Side-chain substitutions in a minibinder against EngB

The target was the probable GTP-binding protein EngB from an unclassified Hydrogenobaculum: MKFKGSYVKDFPEDKPYILLTGRSNVGKSSLINAIANTKIARVSKDPGLTATLNFYIESDIYIVDTPGYGYAKRSKEERNKWAKIINDFIEYYNENIICVFALIDSVVGPTELDAILIDYLDSKSLNTILVLTKIDKATQKELSNTLNSLKAFGKDIIQTSSKDGIGIKQLKAIIKELSHVKKR

The starting binder had 69 residues: DEEEKKEFEDKVKRKFKRYEGDKKKLNKLAERYWKIYEKYKKTGDFSDFSDEDVDILLFILYFIFGNFN

This is the structural model for those sequences.
């Protein structure tokens, strides 16, 4: 996996997309680094105010890192700009999106915003896999509660720990399998 | 009005029914979302909203009802 670029418009269209979605601090950057087996994720201490999509190349697919939602330092105007960019991206580039990896924090479990977004992805007929993050930090009770809450979503669930490398091979295998999808 | 409120709450309940099995909690969720939406409809402004309520409102507008612009 290697970094392609950061974009706000005119997104590269020559490859299919796997979208990464999730709340701020869900562990998206750590997951990208774990898949790459090196530190490549574009992480800013104050990324903040610009909603950009970061594109990475893996197995002839674009892995598209979307800005996390629910970021406490965003103004109300910046939150609106985020929602519009994500909505417009999914509307205009729907046919390029072959899968969405919706990241859920295993300690917290799914939030109301997570549920709204996953339902929206379903309404757009987007294939969605739930990726649990930070399972090394969850107690057995927390993980069990989170898994139980996610059953109602009816999606495949991949349990991961970027710290312990759990589930990373499974994600890489899924990305490789999806890269062989014939568009024509 | 009451007809618009009912339609709104029914739509929210349909979206969340498979995620929230408790009917009481589902009704409370839909009513809470209506209060957020109704407040916005009256003023056209979300400057007085909490950060959580702004996130909920924007997700309602963009991801439940479609285009907000």
């Amino acid at each position: 996996m290697k970094f392609k670029g950061s974009y706000v418009k005119d997104f590269p269209e020559d490859k299919p997309y796997i979208l990464l979605t999730g709340r701020s601090n869900v562990g998206k950057s750590s997951l990208i680094n774990a898949i790459a087996n090196t530190k490549i994720a574009r992480v800013s201490k104050d990324p903040g105010l610009t909603a950009t999509l970061n594109f990475y190349i893996e197995s002839d697919i674009y892995i598209v890192d979307t800005p996390g939602y629910g970021y406490a330092k965003r103004s109300k105007e910046e939150r609106n700009k985020w929602a519009k960019i994500i909505n417009d991206f999914i509307e205009y580039y729907n046919e390029n999106i072959i899968c969405v990896f919706a990241l859920i924090d295993s300690v917290v479990g799914p939030t109301e915003l997570d549920a709204i977004l996953i339902d929206y992805l379903d309404s757009k007929s987007l294939n969605t896999i739930l990726v649990l993050t930070k399972i090394d930090k969850a107690t057995q009770k927390e993980l069990s509660n989170t898994l139980n809450s996610l059953k109602a979503f009816g999606k495949d669930i991949i349990q991961t720990s970027s710290k312990d490398g759990i589930g990373i091979k499974q994600l890489k295998a899924i990305i490789k399998e999806l890269s062989h999808v014939k568009k024509r | 009005d009451e007809e618009e409120k009912k339609e709104f709450e029914d739509k929210v309940k349909r979206k969340f029914k498979r995620y929230e099995g408790d009917k009481k909690k589902l009704n409370k969720l839909a009513e809470r979302y209506w209060k957020i939406y109704e407040k916005y409809k009256k003023t056209g402004d979300f400057s007085d909203f909490s950060d959580e309520d702004v996130d909920i409102l924007l997700f309602i507008l963009y991801f439940i009802f479609g285009n907000f612009n």

The site was largely helical. On the target, Lys76 and Arg79 offered positive charge, Glu112, Asp119 and Asp122 offered negative charge, and Trp82, Leu113 and Ile116 formed a hydrophobic patch. Binding was never measured; all structures and outcomes here were computed. Each step was compared with the best design so far, called the reference, and only improvements were carried forward.

Step 1 combined p.Lys15His, p.Phe16Tyr and p.Phe68His, which in the model appeared to leave the binder worse at binding. Binder His15 still touched target Asp119 but lacked lysine's salt bridge. Binder Tyr16 added a hydrogen bond to the target's Glu112 backbone, while position 68 lost a glancing contact with target Asn80. No single substitution could be blamed.

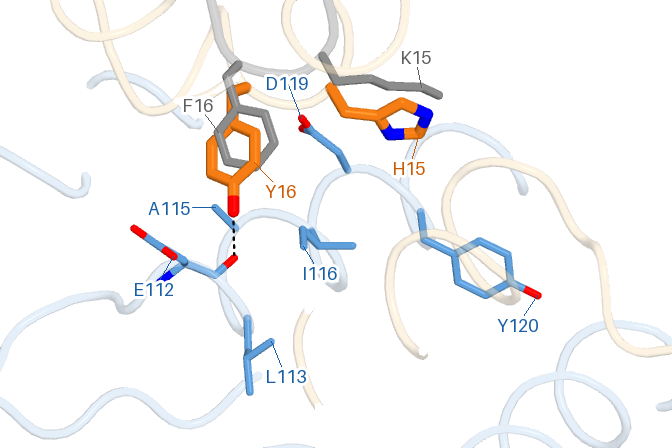
The substitutions p.Phe16Tyr and p.Lys15His near target Glu112, Ile116 and Asp119, with old side chains gray, new ones orange and target residues blue. These views use one predicted model apiece and draw its polar contacts as dashes; the description keeps to bonds found in a majority of the models.

In step 2, the variant with p.Tyr19Phe, p.Tyr33Val and p.Leu58Thr gave a large loss of predicted affinity. In the reference, binder Tyr19 lay against target Asp119, Ala152 and Phe153, binder Tyr33 hydrogen-bonded to target Glu112, and binder Leu58 met target Arg79 and Asn80. The variant could not be placed reliably, so its contacts were unknown.

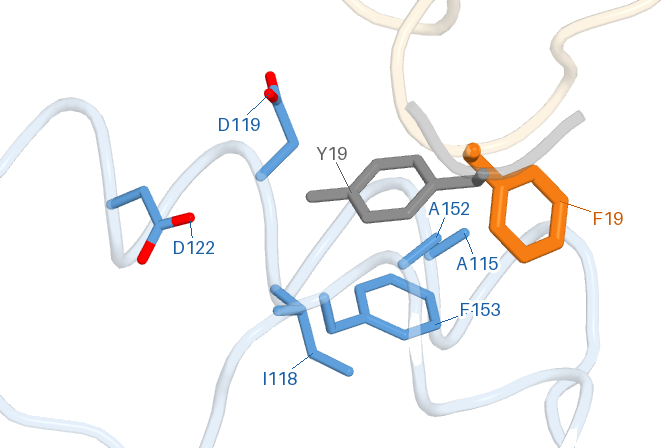
The substitution p.Tyr19Phe near target Asp119, Ala152 and Phe153.

For step 3, p.Tyr19Ile, the predicted binding outlook was negative. Isoleucine kept contact with target Phe153 but exchanged Asp119 and Ala152 for Pro110 and Ala115. A short, branched side chain may have fitted this surface less well than a flat ring.

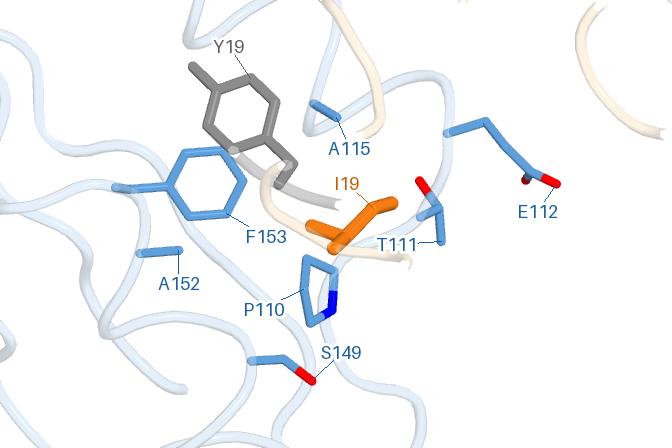
The substitution p.Tyr19Ile beside target Pro110, Ala115 and Phe153.

Step 4 introduced p.Tyr33Phe, p.Asp51Glu and p.Tyr62Phe, and the modelled binder appeared far worse at binding. No dependable arrangement emerged. Binder Tyr33 and Tyr62 had hydrogen-bonded to target Glu112 and Asn80, respectively, and binder Asp51 had paired with target Lys76 and Arg79. Removing the hydroxyls or lengthening the acid could have upset these polar contacts.

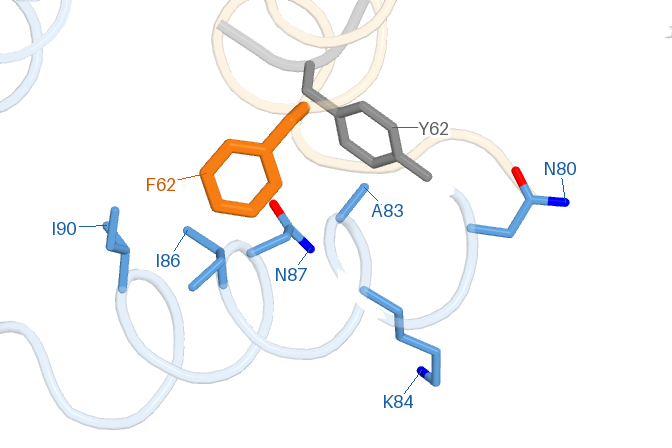
The substitution p.Tyr62Phe with target Asn80, Ala83, Lys84 and Asn87.

In step 5, p.Tyr62Glu brought a large predicted affinity loss. Besides its hydrogen bond, the tyrosine had rested on target Ala83, Lys84 and Asn87, whereas the variant's position was uncertain. Glutamate probably could not replace a broad ring lying along a helix, even with a lysine nearby.

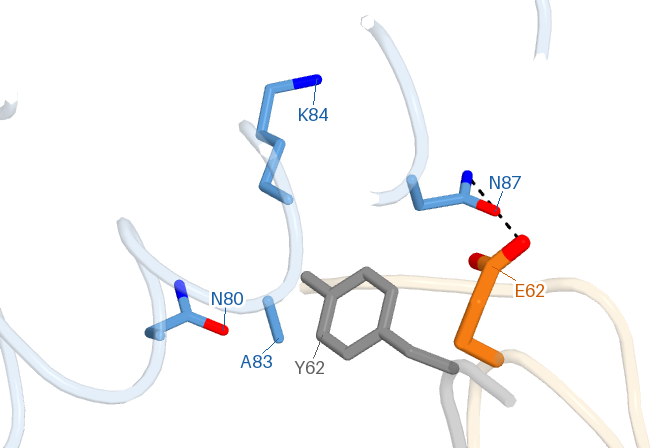
The substitution p.Tyr62Glu beside target Asn80, Ala83, Lys84 and Asn87.

With p.Asp51Asn in step 6's neighbour still untested, the reference remained the starting design. Step 6 made p.Asp22Asn, p.Phe65Ala and p.Phe68Leu, and the computed binding outlook was strongly negative. Binder Asp22 and Phe65 had made no lasting target contact, and Phe68 had only grazed target Asn80, yet the variant had no reliable placement. The contacts did not explain this result.

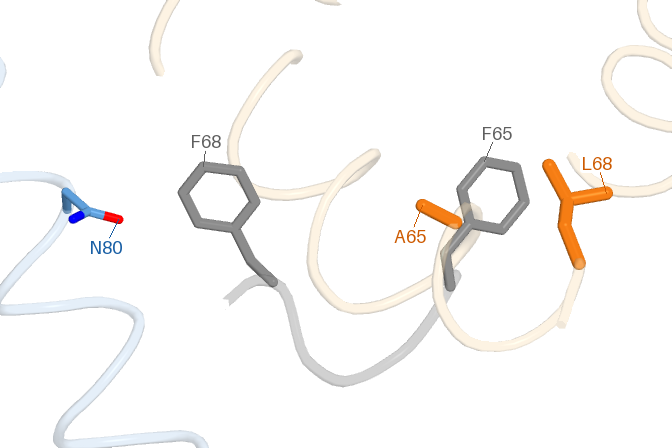
The substitutions p.Phe68Leu and p.Phe65Ala, laid onto the earlier design's pose, with target Asn80.

In step 7, p.Asp51Asn appeared to weaken modelled binding. The aspartate had formed salt bridges with target Lys76 and Arg79; with asparagine, the complex was too uncertain to interpret. Because the side chains are similar in size, the missing charge was the likely cause.

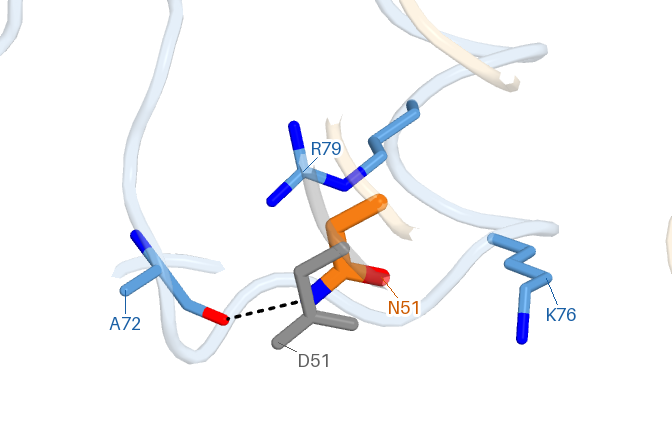
The substitution p.Asp51Asn near target Ala72, Lys76 and Arg79.

In step 8, p.Tyr19Phe alone gave a predicted affinity gain and entered the reference. The ring stayed on target Phe153, left Asp119 and Ala152, and met Ala115. Taken with the isoleucine result, this suggested a preference for a nonpolar aromatic ring. It also implied that the loss in step 2 involved the substitutions at binder positions 33 or 58.

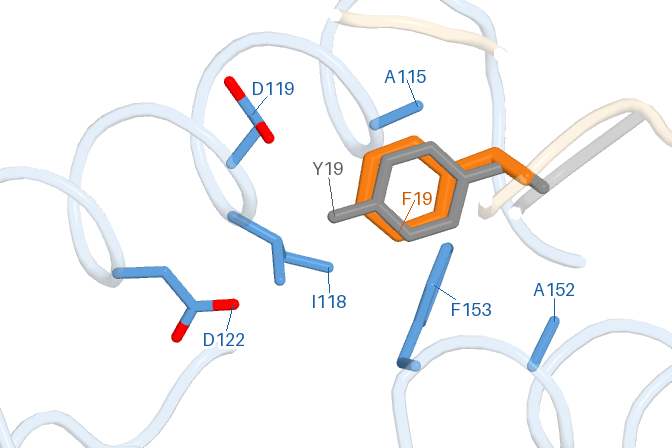
The substitution p.Tyr19Phe among target Ala115, Asp119, Ala152 and Phe153.

For step 9, with p.Lys11Val, p.Phe46Lys and p.Asn67Leu, the predicted outlook was strongly negative. Of the replaced residues, only Phe46 had steadily touched the target, at Lys76 and Asn80. A lysine there might have been repelled by target Lys76, but the variant yielded no trustworthy complex to check.

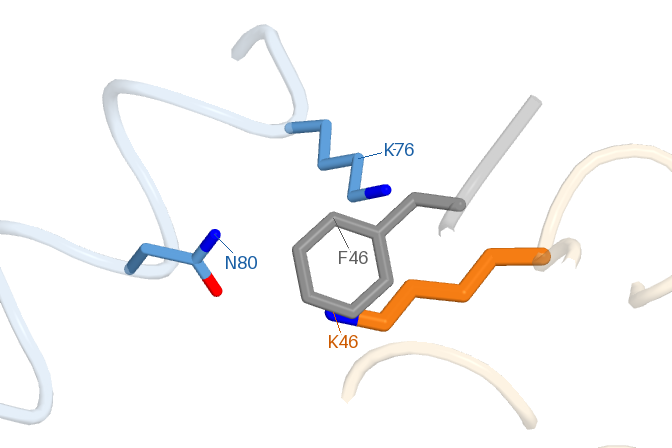
The substitution p.Phe46Lys beside target Lys76 and Asn80.

Step 10 combined p.Lys15Ala, p.Phe16Leu and p.Asn67Leu, which in the model appeared to make binding far better, and all were carried forward. Binder Ala15 touched target Asp119 without the former salt bridge. Binder Leu16 kept target Glu112 and Ile116 but released Ala115, and position 67 still made no steady contact. Elsewhere, binder Arg18 and Arg32 lost salt bridges to target Asp119 and Glu112, and binder Phe19 left target Phe153. These losses did not explain the gain. Alanine and leucine may have favored the binder's first helix, but no substitution was isolated.

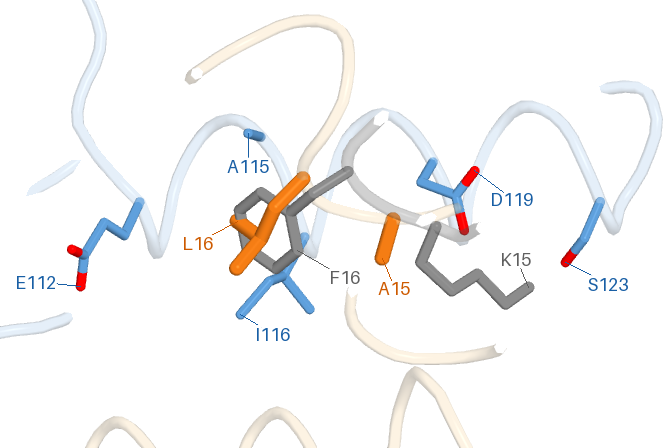
The substitutions p.Phe16Leu and p.Lys15Ala with target Glu112, Ala115, Ile116 and Asp119.

In step 11, p.Leu58Ile left predicted affinity about level and was not kept. Leucine had touched target Arg79, and isoleucine reached Asn80 as well. Either hydrophobic shape seemed acceptable.

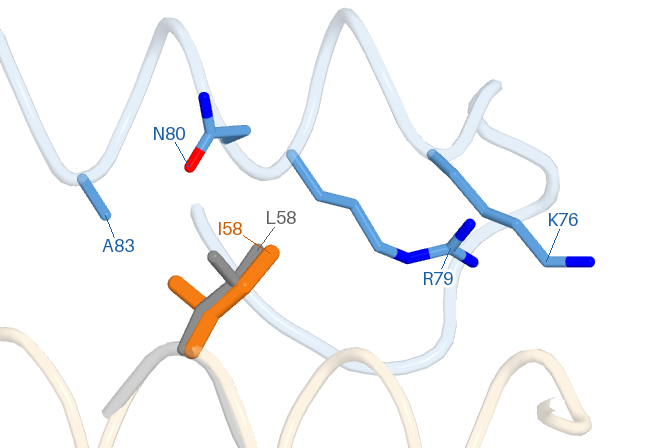
The substitution p.Leu58Ile near target Arg79, Asn80 and Ala83.

For step 12, p.Phe63Arg, the computed binding outlook was negative. Phenylalanine had nestled among target Trp82, Ala83, Ile86, Asn87 and Tyr120; arginine retained only Tyr120 and added Ile116. A flexible, charged side chain probably suited this mostly hydrophobic surface poorly.

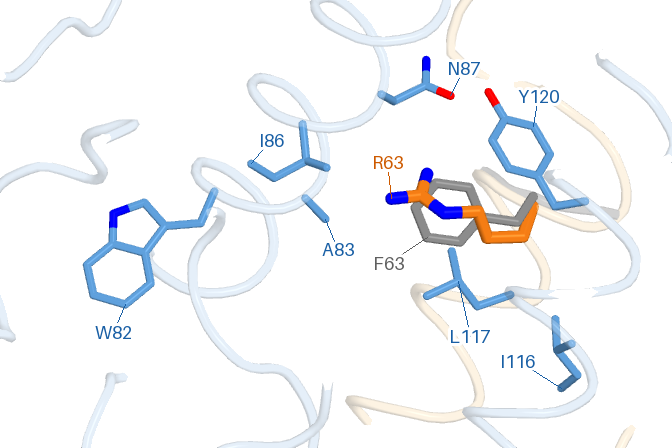
The substitution p.Phe63Arg among target Trp82, Ile86, Ile116 and Tyr120.

In step 13, p.Phe59Tyr appeared to leave the modelled binder worse at binding. Both rings contacted target Tyr69, Trp82, Leu113 and Ile116, although binder Phe19 lost its contact with target Ala115. The local contacts offered no explanation, but burying a hydroxyl among nonpolar groups may have been costly.

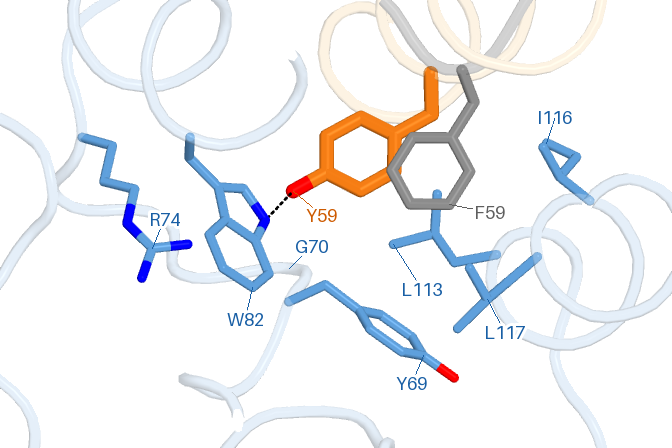
The substitution p.Phe59Tyr with target Tyr69, Trp82, Leu113 and Ile116.

In step 14, p.Val54Phe produced a predicted affinity gain and joined the reference. Valine had merely brushed target Arg79, whereas phenylalanine lay against both Lys76 and Arg79. Those charged residues have long hydrocarbon stems, which the larger ring plausibly covered. Binder Arg32 also regained its salt bridge to target Glu112, while binder Asp55 lost packing against target Arg79 and Leu113.

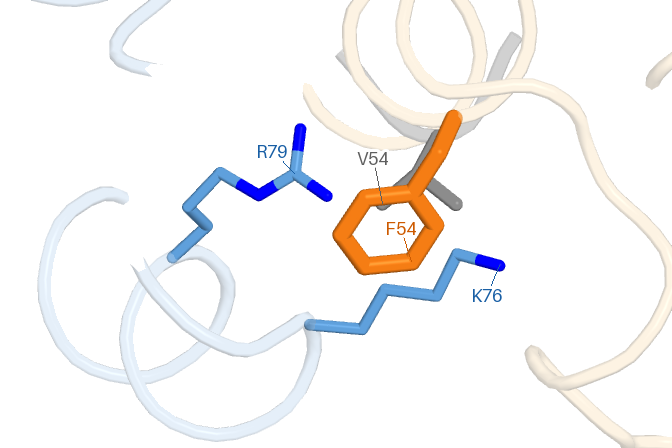
The substitution p.Val54Phe beside target Lys76 and Arg79.

For step 15, with p.Ser47Asn, p.Phe49Tyr and p.Asn69Arg, the predicted outlook was neutral, so the reference stood. Binder position 47 still grazed target Lys76, and position 49 kept its backbone hydrogen bond to it. Binder Asn69 had skimmed target Lys84; the arginine formed a salt bridge with target Asp88, touched Glu91 and hydrogen-bonded to Tyr92. The cost of ordering a flexible chain end may have offset these contacts.

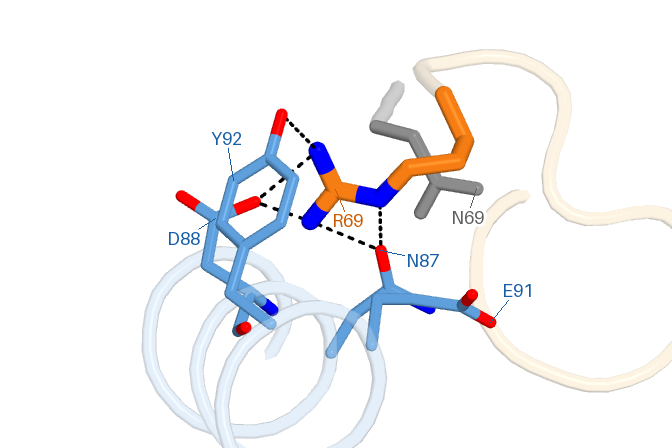
The substitution p.Asn69Arg near target Asp88, Glu91 and Tyr92.

The best design came from step 14 and was predicted to bind far better than the start. It carried p.Lys15Ala, p.Phe16Leu, p.Tyr19Phe, p.Val54Phe and p.Asn67Leu: DEEEKKEFEDKVKRALKRFEGDKKKLNKLAERYWKIYEKYKKTGDFSDFSDEDFDILLFILYFIFGLFN

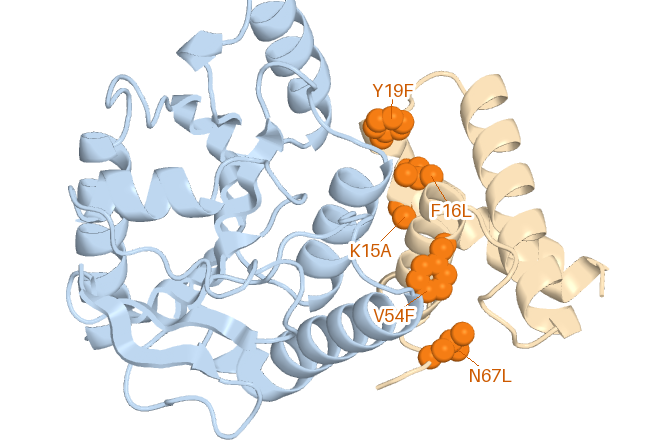
The final complex, with the target pale blue, the binder pale orange and side chains that differ from the start as orange spheres.

The predictions favored an interface built around the binder's third helix. Binder Phe59 and Phe63 covered the hydrophobic patch around target Trp82, and binder Tyr62 lay along the target helix from Asn80 to Asn87. Near target Lys76 and Arg79, they favored aspartate at binder position 51 and phenylalanine at 54, with leucine or isoleucine at 58. On the binder's first helix, they favored phenylalanine at 19, while Ala15 and Leu16 were supported only as a set with Leu67 in the tail.

Predicted binding suffered from glutamate at binder position 62, arginine at 63, an added hydroxyl at 59, and loss of the charge at 51 or the ring at 19. Binder Tyr33, Phe46, Phe65 and Phe68 also seemed safer retained, although that evidence came only from combined substitutions.